Reshaping a nanobody against ribosomal protein eS24

The surface this binder covered took in the end of a helix, the loop that follows it, and a neighbouring stretch of beta strands. It belongs to the small ribosomal subunit protein eS24 from a Micrarchaeota archaeon, and the binder was a 126-residue nanobody (VHH). All structures and binding effects described here came from computation, with nothing measured in the lab.

Target sequence: MEFKIIEKKENALLERTEVKAEISFSAATPSTKEMRDTIVQKLGCNPDLMVISKAEPRFGQKAMTVRAHIYKAPEQLKRVEEAHVLKSNGVGQQAPKEEAPAEEKKE

Starting nanobody: QVQLVESGGGPVEAGGSLRLSCAASGRTSSIALLAWFRQAPGKEREFLSVLNLVNNKVSIADSVKGRFTMSRDPAKITVYLQMNGLKPEDTAVYYCAARDGNRVFDVEDERGYADWGQGTQVTVSS

Backbone model:
Amino acid sequence: MEFKIIEKKENALLERTEVKAEISFSAATPSTKEMRDTIVQKLGCNPDLMVISKAEPRFGQKAMTVRAHIYKAPEQLKRVEEAHVLKSNGVGQQAPKEEAPAEEKKE
Amino acid sequence: QVQLVESGGGPVEAGGSLRLSCAASGRTSSIALLAWFRQAPGKEREFLSVLNLVNNKVSIADSVKGRFTMSRDPAKITVYLQMNGLKPEDTAVYYCAARDGNRVFDVEDERGYADWGQGTQVTVSS
Repeated sequence: MEFKIIEKKENALLERTEVKAEISFSAATPSTKEMRDTIVQKLGCNPDLMVISKAEPRFGQKAMTVRAHIYKAPEQLKRVEEAHVLKSNGVGQQAPKEEAPAEEKKE
Repeated sequence: QVQLVESGGGPVEAGGSLRLSCAASGRTSSIALLAWFRQAPGKEREFLSVLNLVNNKVSIADSVKGRFTMSRDPAKITVYLQMNGLKPEDTAVYYCAARDGNRVFDVEDERGYADWGQGTQVTVSS
């Protein structure tokens, strides 16, 4: 899989780096996990601070245009990113815990 | 305020092997990447390999793949570059470099690395 950075911009308001990149492949379209692993490898970022916010196939090419956000802290990532982006990236997902003990009976 | 100290360089005959070490000290908790670069006389600095300390993955430049391997000491922030099948073209100063997790650069881009060692000379004679 080939990886090329198209754009890199700092967003000081959201405290994140925004990357537009192209991922080229010779076989089947890569999974989200494969694309994430490639970005982490090529940028050396923390996978827990990075999400792919958008991935669009390029018409007629074995290539994807991907947009990624890399945060400085996990709290900011969870605060800013939409729930569906967090879920698709498997980052910061923690079921809200409001209960409960196993059984009804006990304390 | 990270200090990096390379060691293990020296003269070696072609076909030989060397193992370089890079020990990090100081404020090492912020280090996310440790990398090896080299610079031959009159040439630009060349990326060789990098260890991502967050996931323990290593990347090695194609030009040395199969001859060079990178590893770490699990007990401390020390990384190694094992160099086998050395050639006269490998003669260079070898540098260790560190990057924190707040910078976003291609791992091969030397501009992303804030801390550098003074280098260790490797000289491969034919």

Residues are numbered sequentially along each chain, so the nanobody positions follow no antibody numbering scheme. On the target, the helix supplied Val40 to Leu43, the loop supplied Gly44 to Pro47, and the strands supplied Phe3, Ile5, Lys8, Thr17, Val19 and Ile70. Each variant was made from the best design so far, the incumbent, and compared with it. Substitutions always refer to the binder.

Variant 1. E108D shortened a CDR3 glutamate that had no lasting contact with the target. Put simply, it was predicted to make the binder stick far less tightly, and it was dropped. No reliable bound arrangement emerged. Aspartate keeps the charge and is only a methylene shorter, so Glu108 may have needed its reach to support the loop, but the contacts did not explain the loss.

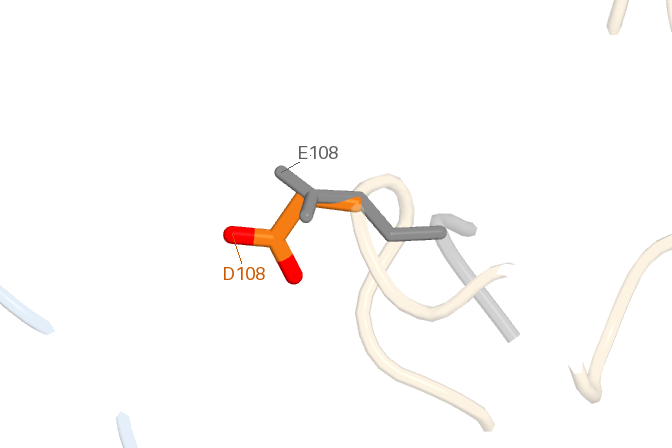
E108D, with no target residue near enough to draw; in the close-ups the old side chain is gray, the new one orange and target residues blue. Each close-up shows one of several predicted models, with close polar atoms joined by dashes; the text follows the consensus of the predictions, so the two can differ.

Variant 2. R111E reversed the charge of another CDR3 residue with no persistent target contact. In the model, this variant was a better binder than the incumbent and took its place. Glu111 made no lasting contact either. A more negative loop might suit a surface bearing the target's Lys8 and Lys42, or might hold its own shape better, though no direct interaction supported either idea.

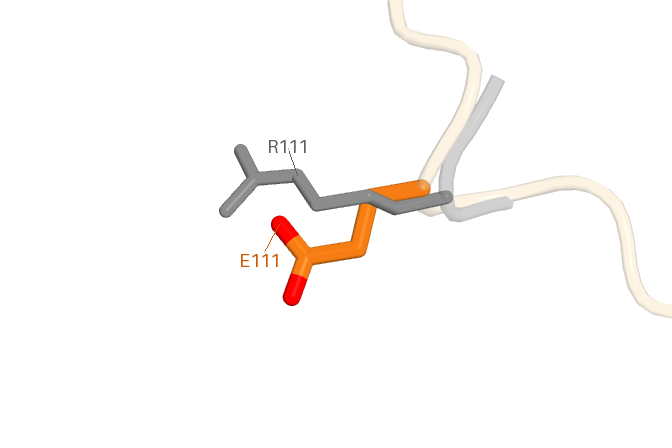
R111E, with no target residue close enough to be shown.

Variant 3. R27D changed a CDR1 arginine that stayed clear of the target, while S59Q lengthened a CDR2 serine that hydrogen-bonded to the target's Gln41. According to the prediction, the pair bound far worse than the incumbent, and neither was kept. Asp27 remained out of contact, and Gln59 lay against Gln41 and bonded to its backbone. In CDR3, Val104 picked up the target's Leu43 while Val107 lost its packing with Lys42. This variant alone could not show which substitution was responsible.

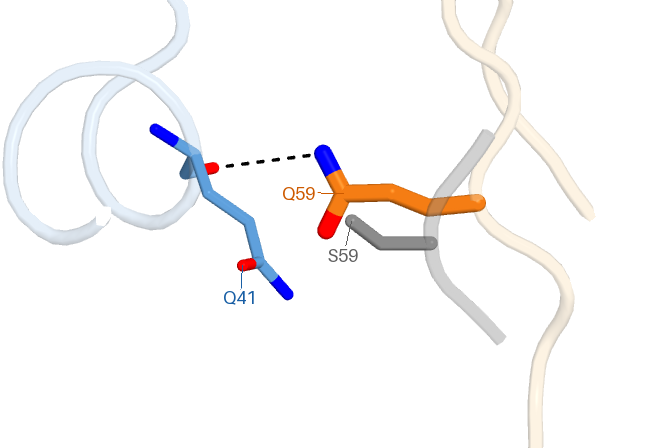
S59Q beside the target's Gln41.

Variant 4. L33F put an aromatic ring in CDR1, where leucine had rested against the target's Gly44. As for the computed effect, it hurt binding badly, and Leu33 stayed. The model could no longer place the binder with confidence. Glycine has no side chain, so the leucine lay right against the target's backbone, and a larger, rigid ring probably had no room there.

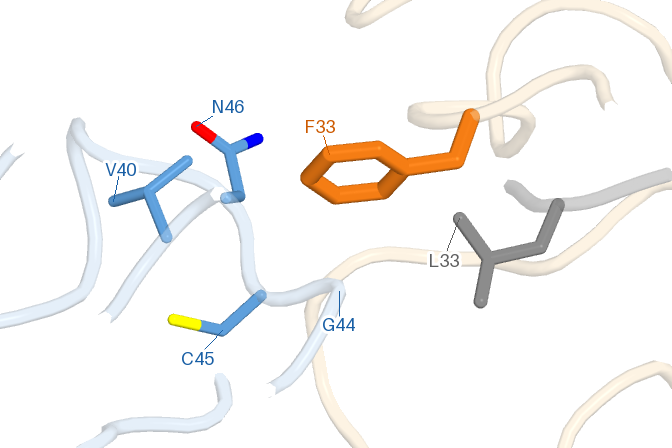
L33F with the target's Val40, Gly44, Cys45 and Asn46.

Variant 5. S59Q came on its own this time, again replacing the serine that bonded to the target's Gln41. On the matter of this substitution, predicted binding suffered heavily, and Ser59 was retained. Gln59 bonded to both the side chain and the backbone of Gln41 and leaned against that residue, while the binder's Val104 again reached Leu43. The added contacts did not explain the loss, although the longer side chain may have crowded the helix. Evidently S59Q was enough for a large drop without R27D.

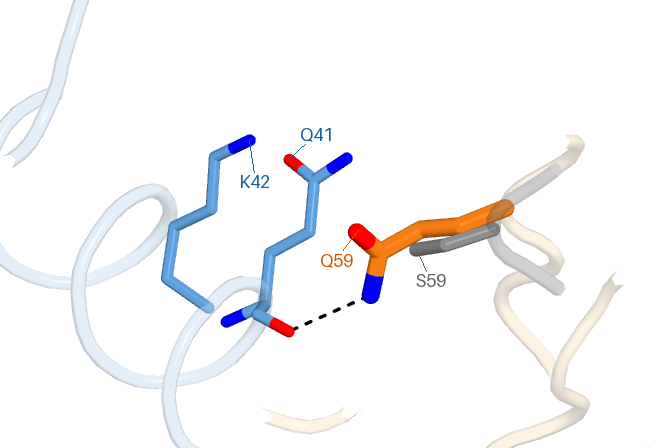
S59Q with the target's Gln41 and Lys42.

Variant 6. F105Y added a hydroxyl to a CDR3 phenylalanine that only grazed the target's Lys8, Lys42 and Leu43. Against the incumbent, the variant roughly tied on predicted affinity, so Phe105 stayed. Tyr105 brushed the same residues just as lightly. The hydroxyl apparently found neither a useful partner nor an obstacle.

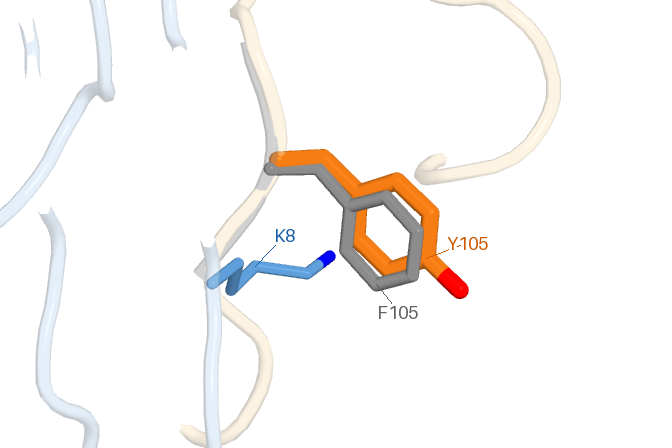
F105Y near the target's Lys8.

Variant 7. F105H gave that same lightly touching phenylalanine a smaller, more polar ring. Put simply, the binder was expected to hold the target far less tightly, and the substitution was discarded. No dependable complex was obtained. So faint a contact hardly accounted for this. Since tyrosine had been tolerated, the position may need hydrophobic bulk to organize CDR3.

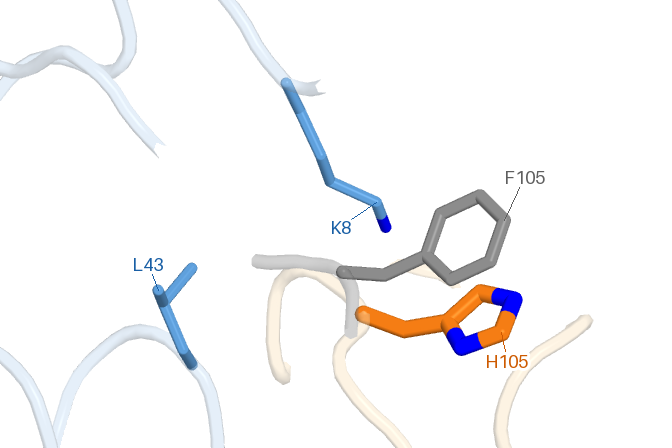
F105H with the target's Lys8 and Leu43.

Variant 8. D106L replaced a CDR3 aspartate that skimmed the target's Ile5, Lys42 and Leu43. The modelled variant was a better binder than the incumbent and succeeded it, carrying R111E along. Leu106 settled against Phe3, Ile5 and Lys42. Phe3 and Ile5 offer a greasy surface, as does the hydrocarbon stem of a lysine. Leucine probably covered this patch without the cost of stripping water from a carboxylate.

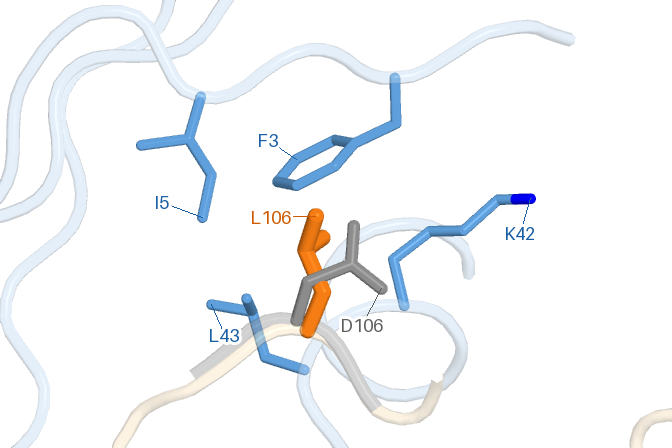
D106L among the target's Phe3, Ile5, Lys42 and Leu43.

Variant 9. L106N exchanged the leucine lying on the target's Phe3, Ile5 and Lys42 for an amide of similar size. According to the prediction, it bound far worse than the incumbent, and Leu106 stayed. Asn106 made only glancing contact with those residues and Leu43. This suggested that leucine had contributed through its nonpolar surface, beyond simply removing a charge.

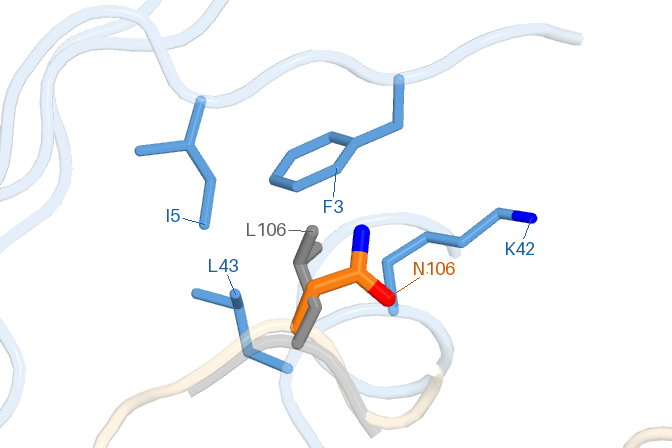
L106N with the target's Phe3, Ile5, Lys42 and Leu43.

Variant 10. R99Y replaced a CDR3 arginine that hydrogen-bonded to the backbone of the target's Leu43 and Gly44, and L106F enlarged the leucine on Phe3, Ile5 and Lys42. Together they hurt predicted binding severely and were dropped. The binder had no well-defined position on the target. Arginine suits the exposed carbonyls at the end of a helix, and tyrosine could hardly reproduce that bonding, but either substitution might have done the damage.

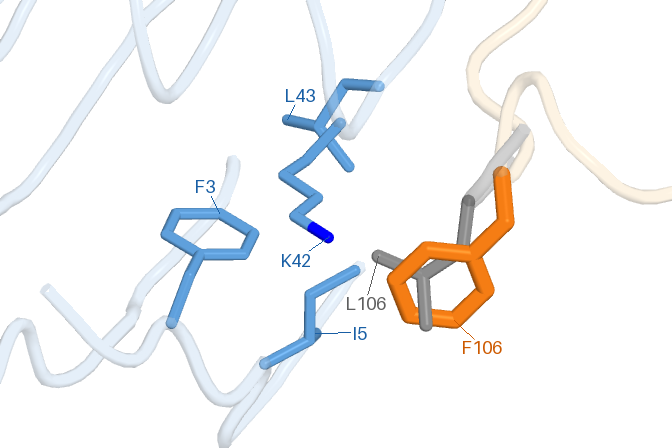
L106F against the target's Phe3, Ile5, Lys42 and Leu43.

Variant 11. R99W took away the same backbone-binding arginine, and F105Y again altered the ring that grazed the target's Lys8, Lys42 and Leu43. With this pair, computed binding suffered, and the incumbent stood. Trp99 rested on Gly44 without the arginine's hydrogen bonds, while Tyr105 remained marginal. The binder's Asn102 gained a backbone hydrogen bond to the target's Lys72, and Val104 met Leu43. Because F105Y had been neutral earlier, losing Arg99 was the likelier cause.

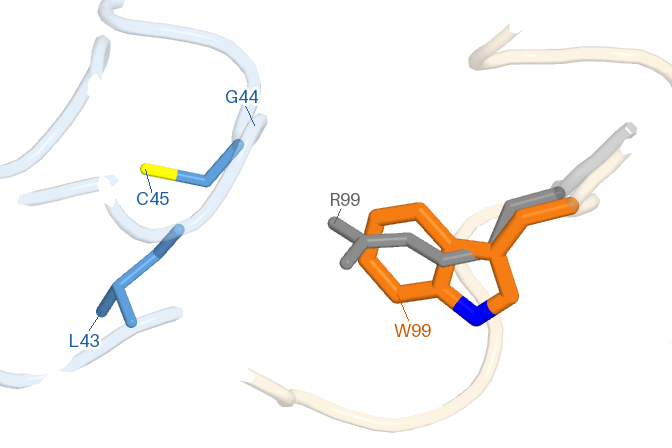
R99W beside the target's Leu43, Gly44 and Cys45.

Variant 12. L106G removed the side chain that covered the target's Phe3, Ile5 and Lys42. Against the incumbent, the variant lost on predicted affinity by a wide margin and was set aside. Gly106 no longer reached Phe3 and scarcely met Ile5, Lys42 or Leu43. The hydrophobic patch was presumably left bare, and glycine may also have loosened the loop.

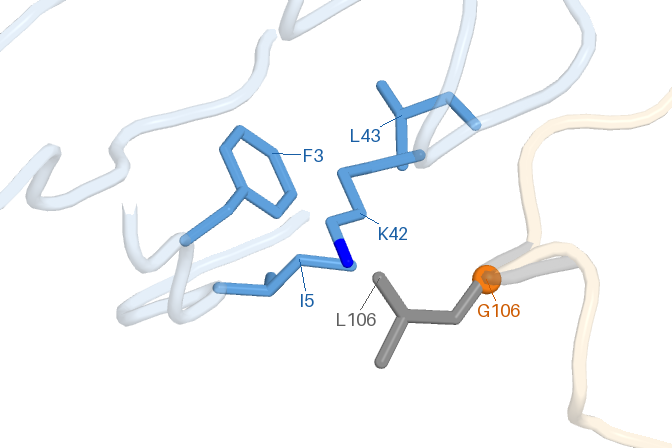
L106G with the target's Phe3, Ile5, Lys42 and Leu43.

Variant 13. L106P put a compact ring in place of that leucine on the target's Phe3, Ile5 and Lys42. Put simply, the binder was predicted to stick less tightly, and leucine stayed. Pro106 kept only the contact with Ile5. The loss was milder than with glycine or asparagine, consistent with a nonpolar residue that was too short to span the patch.

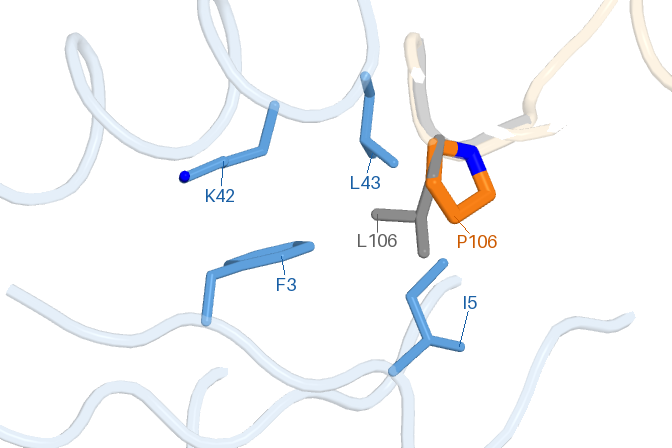
L106P next to the target's Phe3, Ile5, Lys42 and Leu43.

Variant 14. V104I and V107F enlarged two CDR3 valines. Val104 had a backbone hydrogen bond to the target's Lys8 and sat on Thr17 and Ile70, while Val107 paired backbone to backbone with Lys42 and lay against Lys42 and Leu43. The computed variant was a far worse binder than the incumbent and was not kept. Ile104 preserved the valine's contacts and added packing with Lys8. Phe107 kept its backbone bond but traded Leu43 for Gln41. The whole binder moved, bringing its Asn52 to the backbone of Val40 and Gln41 and its Val54 onto Val40, while Arg99 lost its bond to Gly44 and Leu106 left Lys42. The added bulk probably displaced CDR3, though neither substitution could be blamed individually.

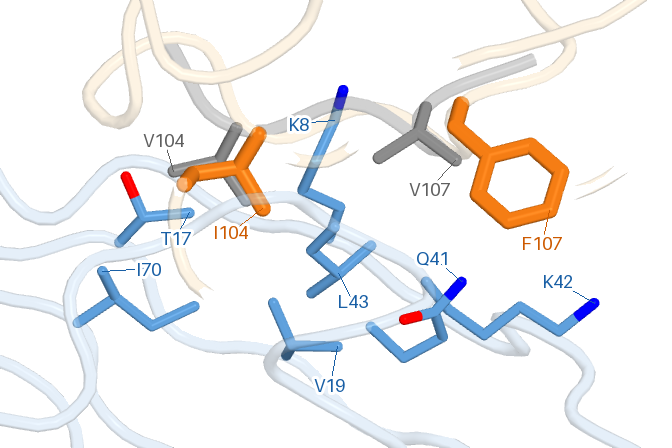
V104I and V107F with the target's Lys8, Thr17, Val19, Gln41, Lys42, Leu43 and Ile70.

Variant 15. L106F was now made alone, replacing the leucine on the target's Phe3, Ile5 and Lys42. According to the prediction, it bound worse than the incumbent, which stayed. Phe106 touched those residues and Leu43 as well, but the binder sat differently. Its Gly101 formed a backbone bond with the target's Asn46, Asn102 met Lys72 and Val104 met Val19, while Val107 lost its packing with Lys42. The ring seemed too bulky for the original fit. The deeper loss in variant 10 suggested that R99Y had added harm of its own.

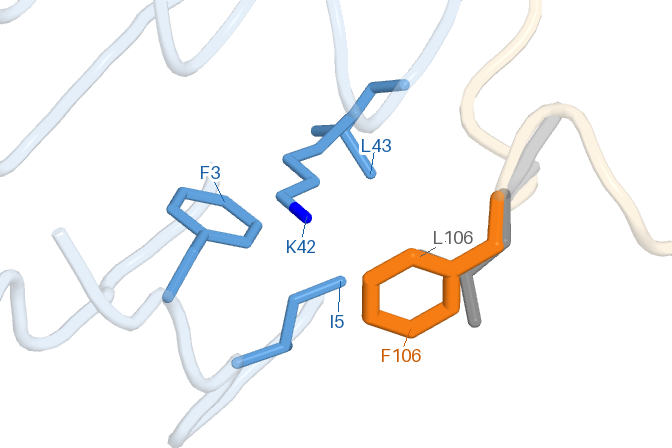
L106F with the target's Phe3, Ile5, Lys42 and Leu43, the old binder overlaid on the new pose.

Variant 16. V54N changed a CDR2 valine resting on the target's Asn46, and L106M changed the leucine on Phe3, Ile5 and Lys42. In the model the pair helped binding, and this variant became the incumbent. Asn54 stayed against Asn46 and added a hydrogen bond to it. Met106 covered Phe3 and Ile5 but not Lys42, and the binder's Ser59 lost its bond to Gln41. An amide is a natural partner for another amide, and methionine is flexible and nonpolar, but this comparison could not divide the credit.

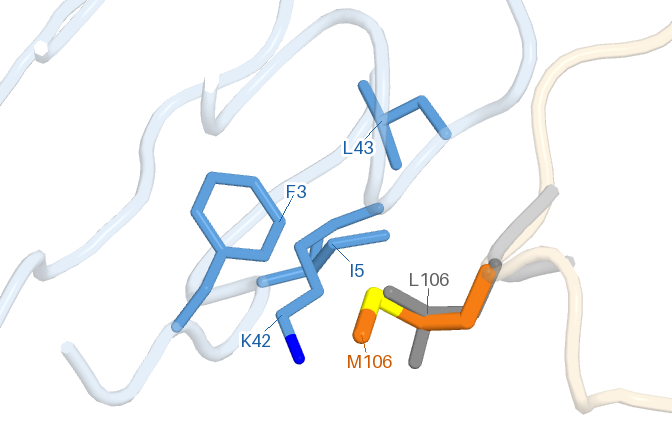
L106M among the target's Phe3, Ile5, Lys42 and Leu43.

Variant 17. N54I replaced the asparagine bonded to the target's Asn46, and V104I extended the valine that bonded to Lys8 through its backbone and sat against Lys8, Thr17 and Ile70. Here predicted binding suffered, and neither was carried forward. Ile54 touched Asn46 but could not hydrogen-bond to it. Ile104 kept the backbone bond, with its packing moving from Lys8 to Leu43. The missing bond at position 54 was a plausible cause, although Ile104 may have contributed.

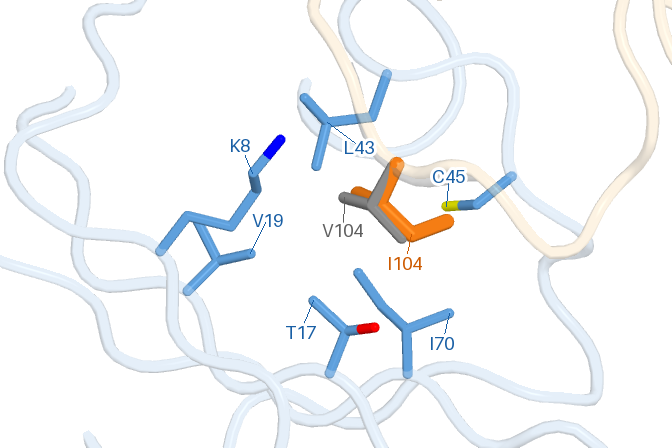
V104I with the target's Lys8, Thr17, Val19, Leu43, Cys45 and Ile70.

Variant 18. F105L swapped the ring that brushed the target's Lys8, Lys42 and Leu43 for an aliphatic side chain. Against the incumbent, it about tied on computed affinity, and Phe105 remained. Leu105 made the same faint contacts. Taken with the tyrosine and histidine results, this suggested that hydrophobic character mattered more here than aromaticity.

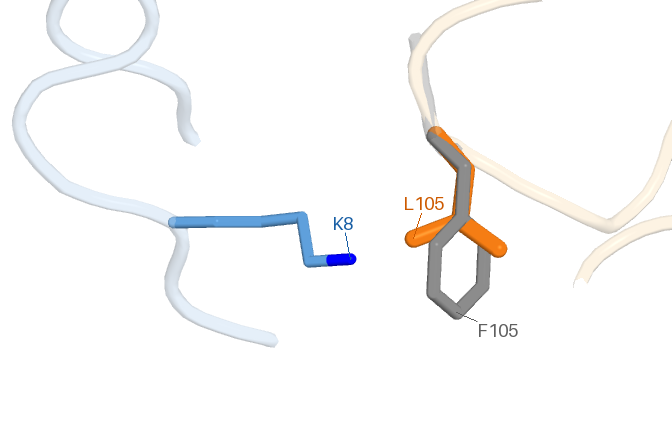
F105L near the target's Lys8.

Variant 19. N54V restored the original valine in place of the asparagine bonded to the target's Asn46, leaving Met106 as it was. Put simply, the binder was predicted to stick less tightly, so Asn54 stayed. Val54 lay against Pro47 and made no bond to Asn46. This isolated a benefit from Asn54, probably through its hydrogen bond, while leaving open whether methionine outdid leucine at position 106.

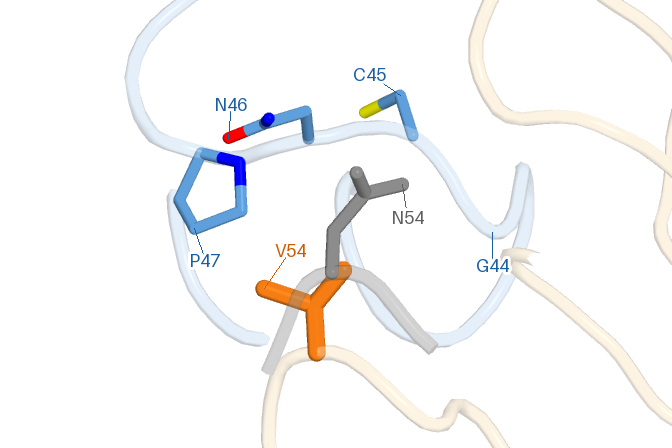
N54V with the target's Gly44, Cys45, Asn46 and Pro47.

The best design overall was variant 16, which differed from the start by V54N, D106M and R111E. It was predicted to bind far better than the starting nanobody, with a confidently modelled interface.

Final nanobody: QVQLVESGGGPVEAGGSLRLSCAASGRTSSIALLAWFRQAPGKEREFLSVLNLNNNKVSIADSVKGRFTMSRDPAKITVYLQMNGLKPEDTAVYYCAARDGNRVFMVEDEEGYADWGQGTQVTVSS

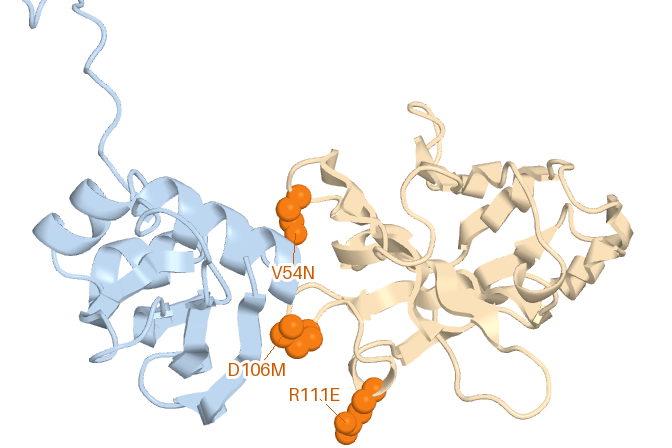
The final complex, with the target pale blue, the binder pale orange and the side chains that differ from the start shown as orange spheres.

So what did this target want? On its strands, the predictions favored a medium-sized nonpolar side chain, leucine or methionine, at binder position 106 to cover Phe3 and Ile5. Polar, short and aromatic residues there all fared worse than leucine. Val104 held the neighbouring Lys8, Thr17 and Ile70, and Val107 held Lys42 and Leu43, each with a backbone hydrogen bond. Variants enlarging these valines lost ground, though always alongside another substitution.

Around the helix end and loop, the predictions favored Arg99 bonding to the backbone of the target's Leu43 and Gly44, Leu33 fitting against Gly44, and Asn54 as a polar partner for Asn46. The binder's Asn52 also lay on Gly44 and bonded to the backbone of Cys45. Away from close contact, they favored glutamate at 108 and 111, and accepted phenylalanine, tyrosine or leucine at 105. They argued against aromatic rings at 33 and 99, glutamine at 59, histidine at 105 and aspartate at 108.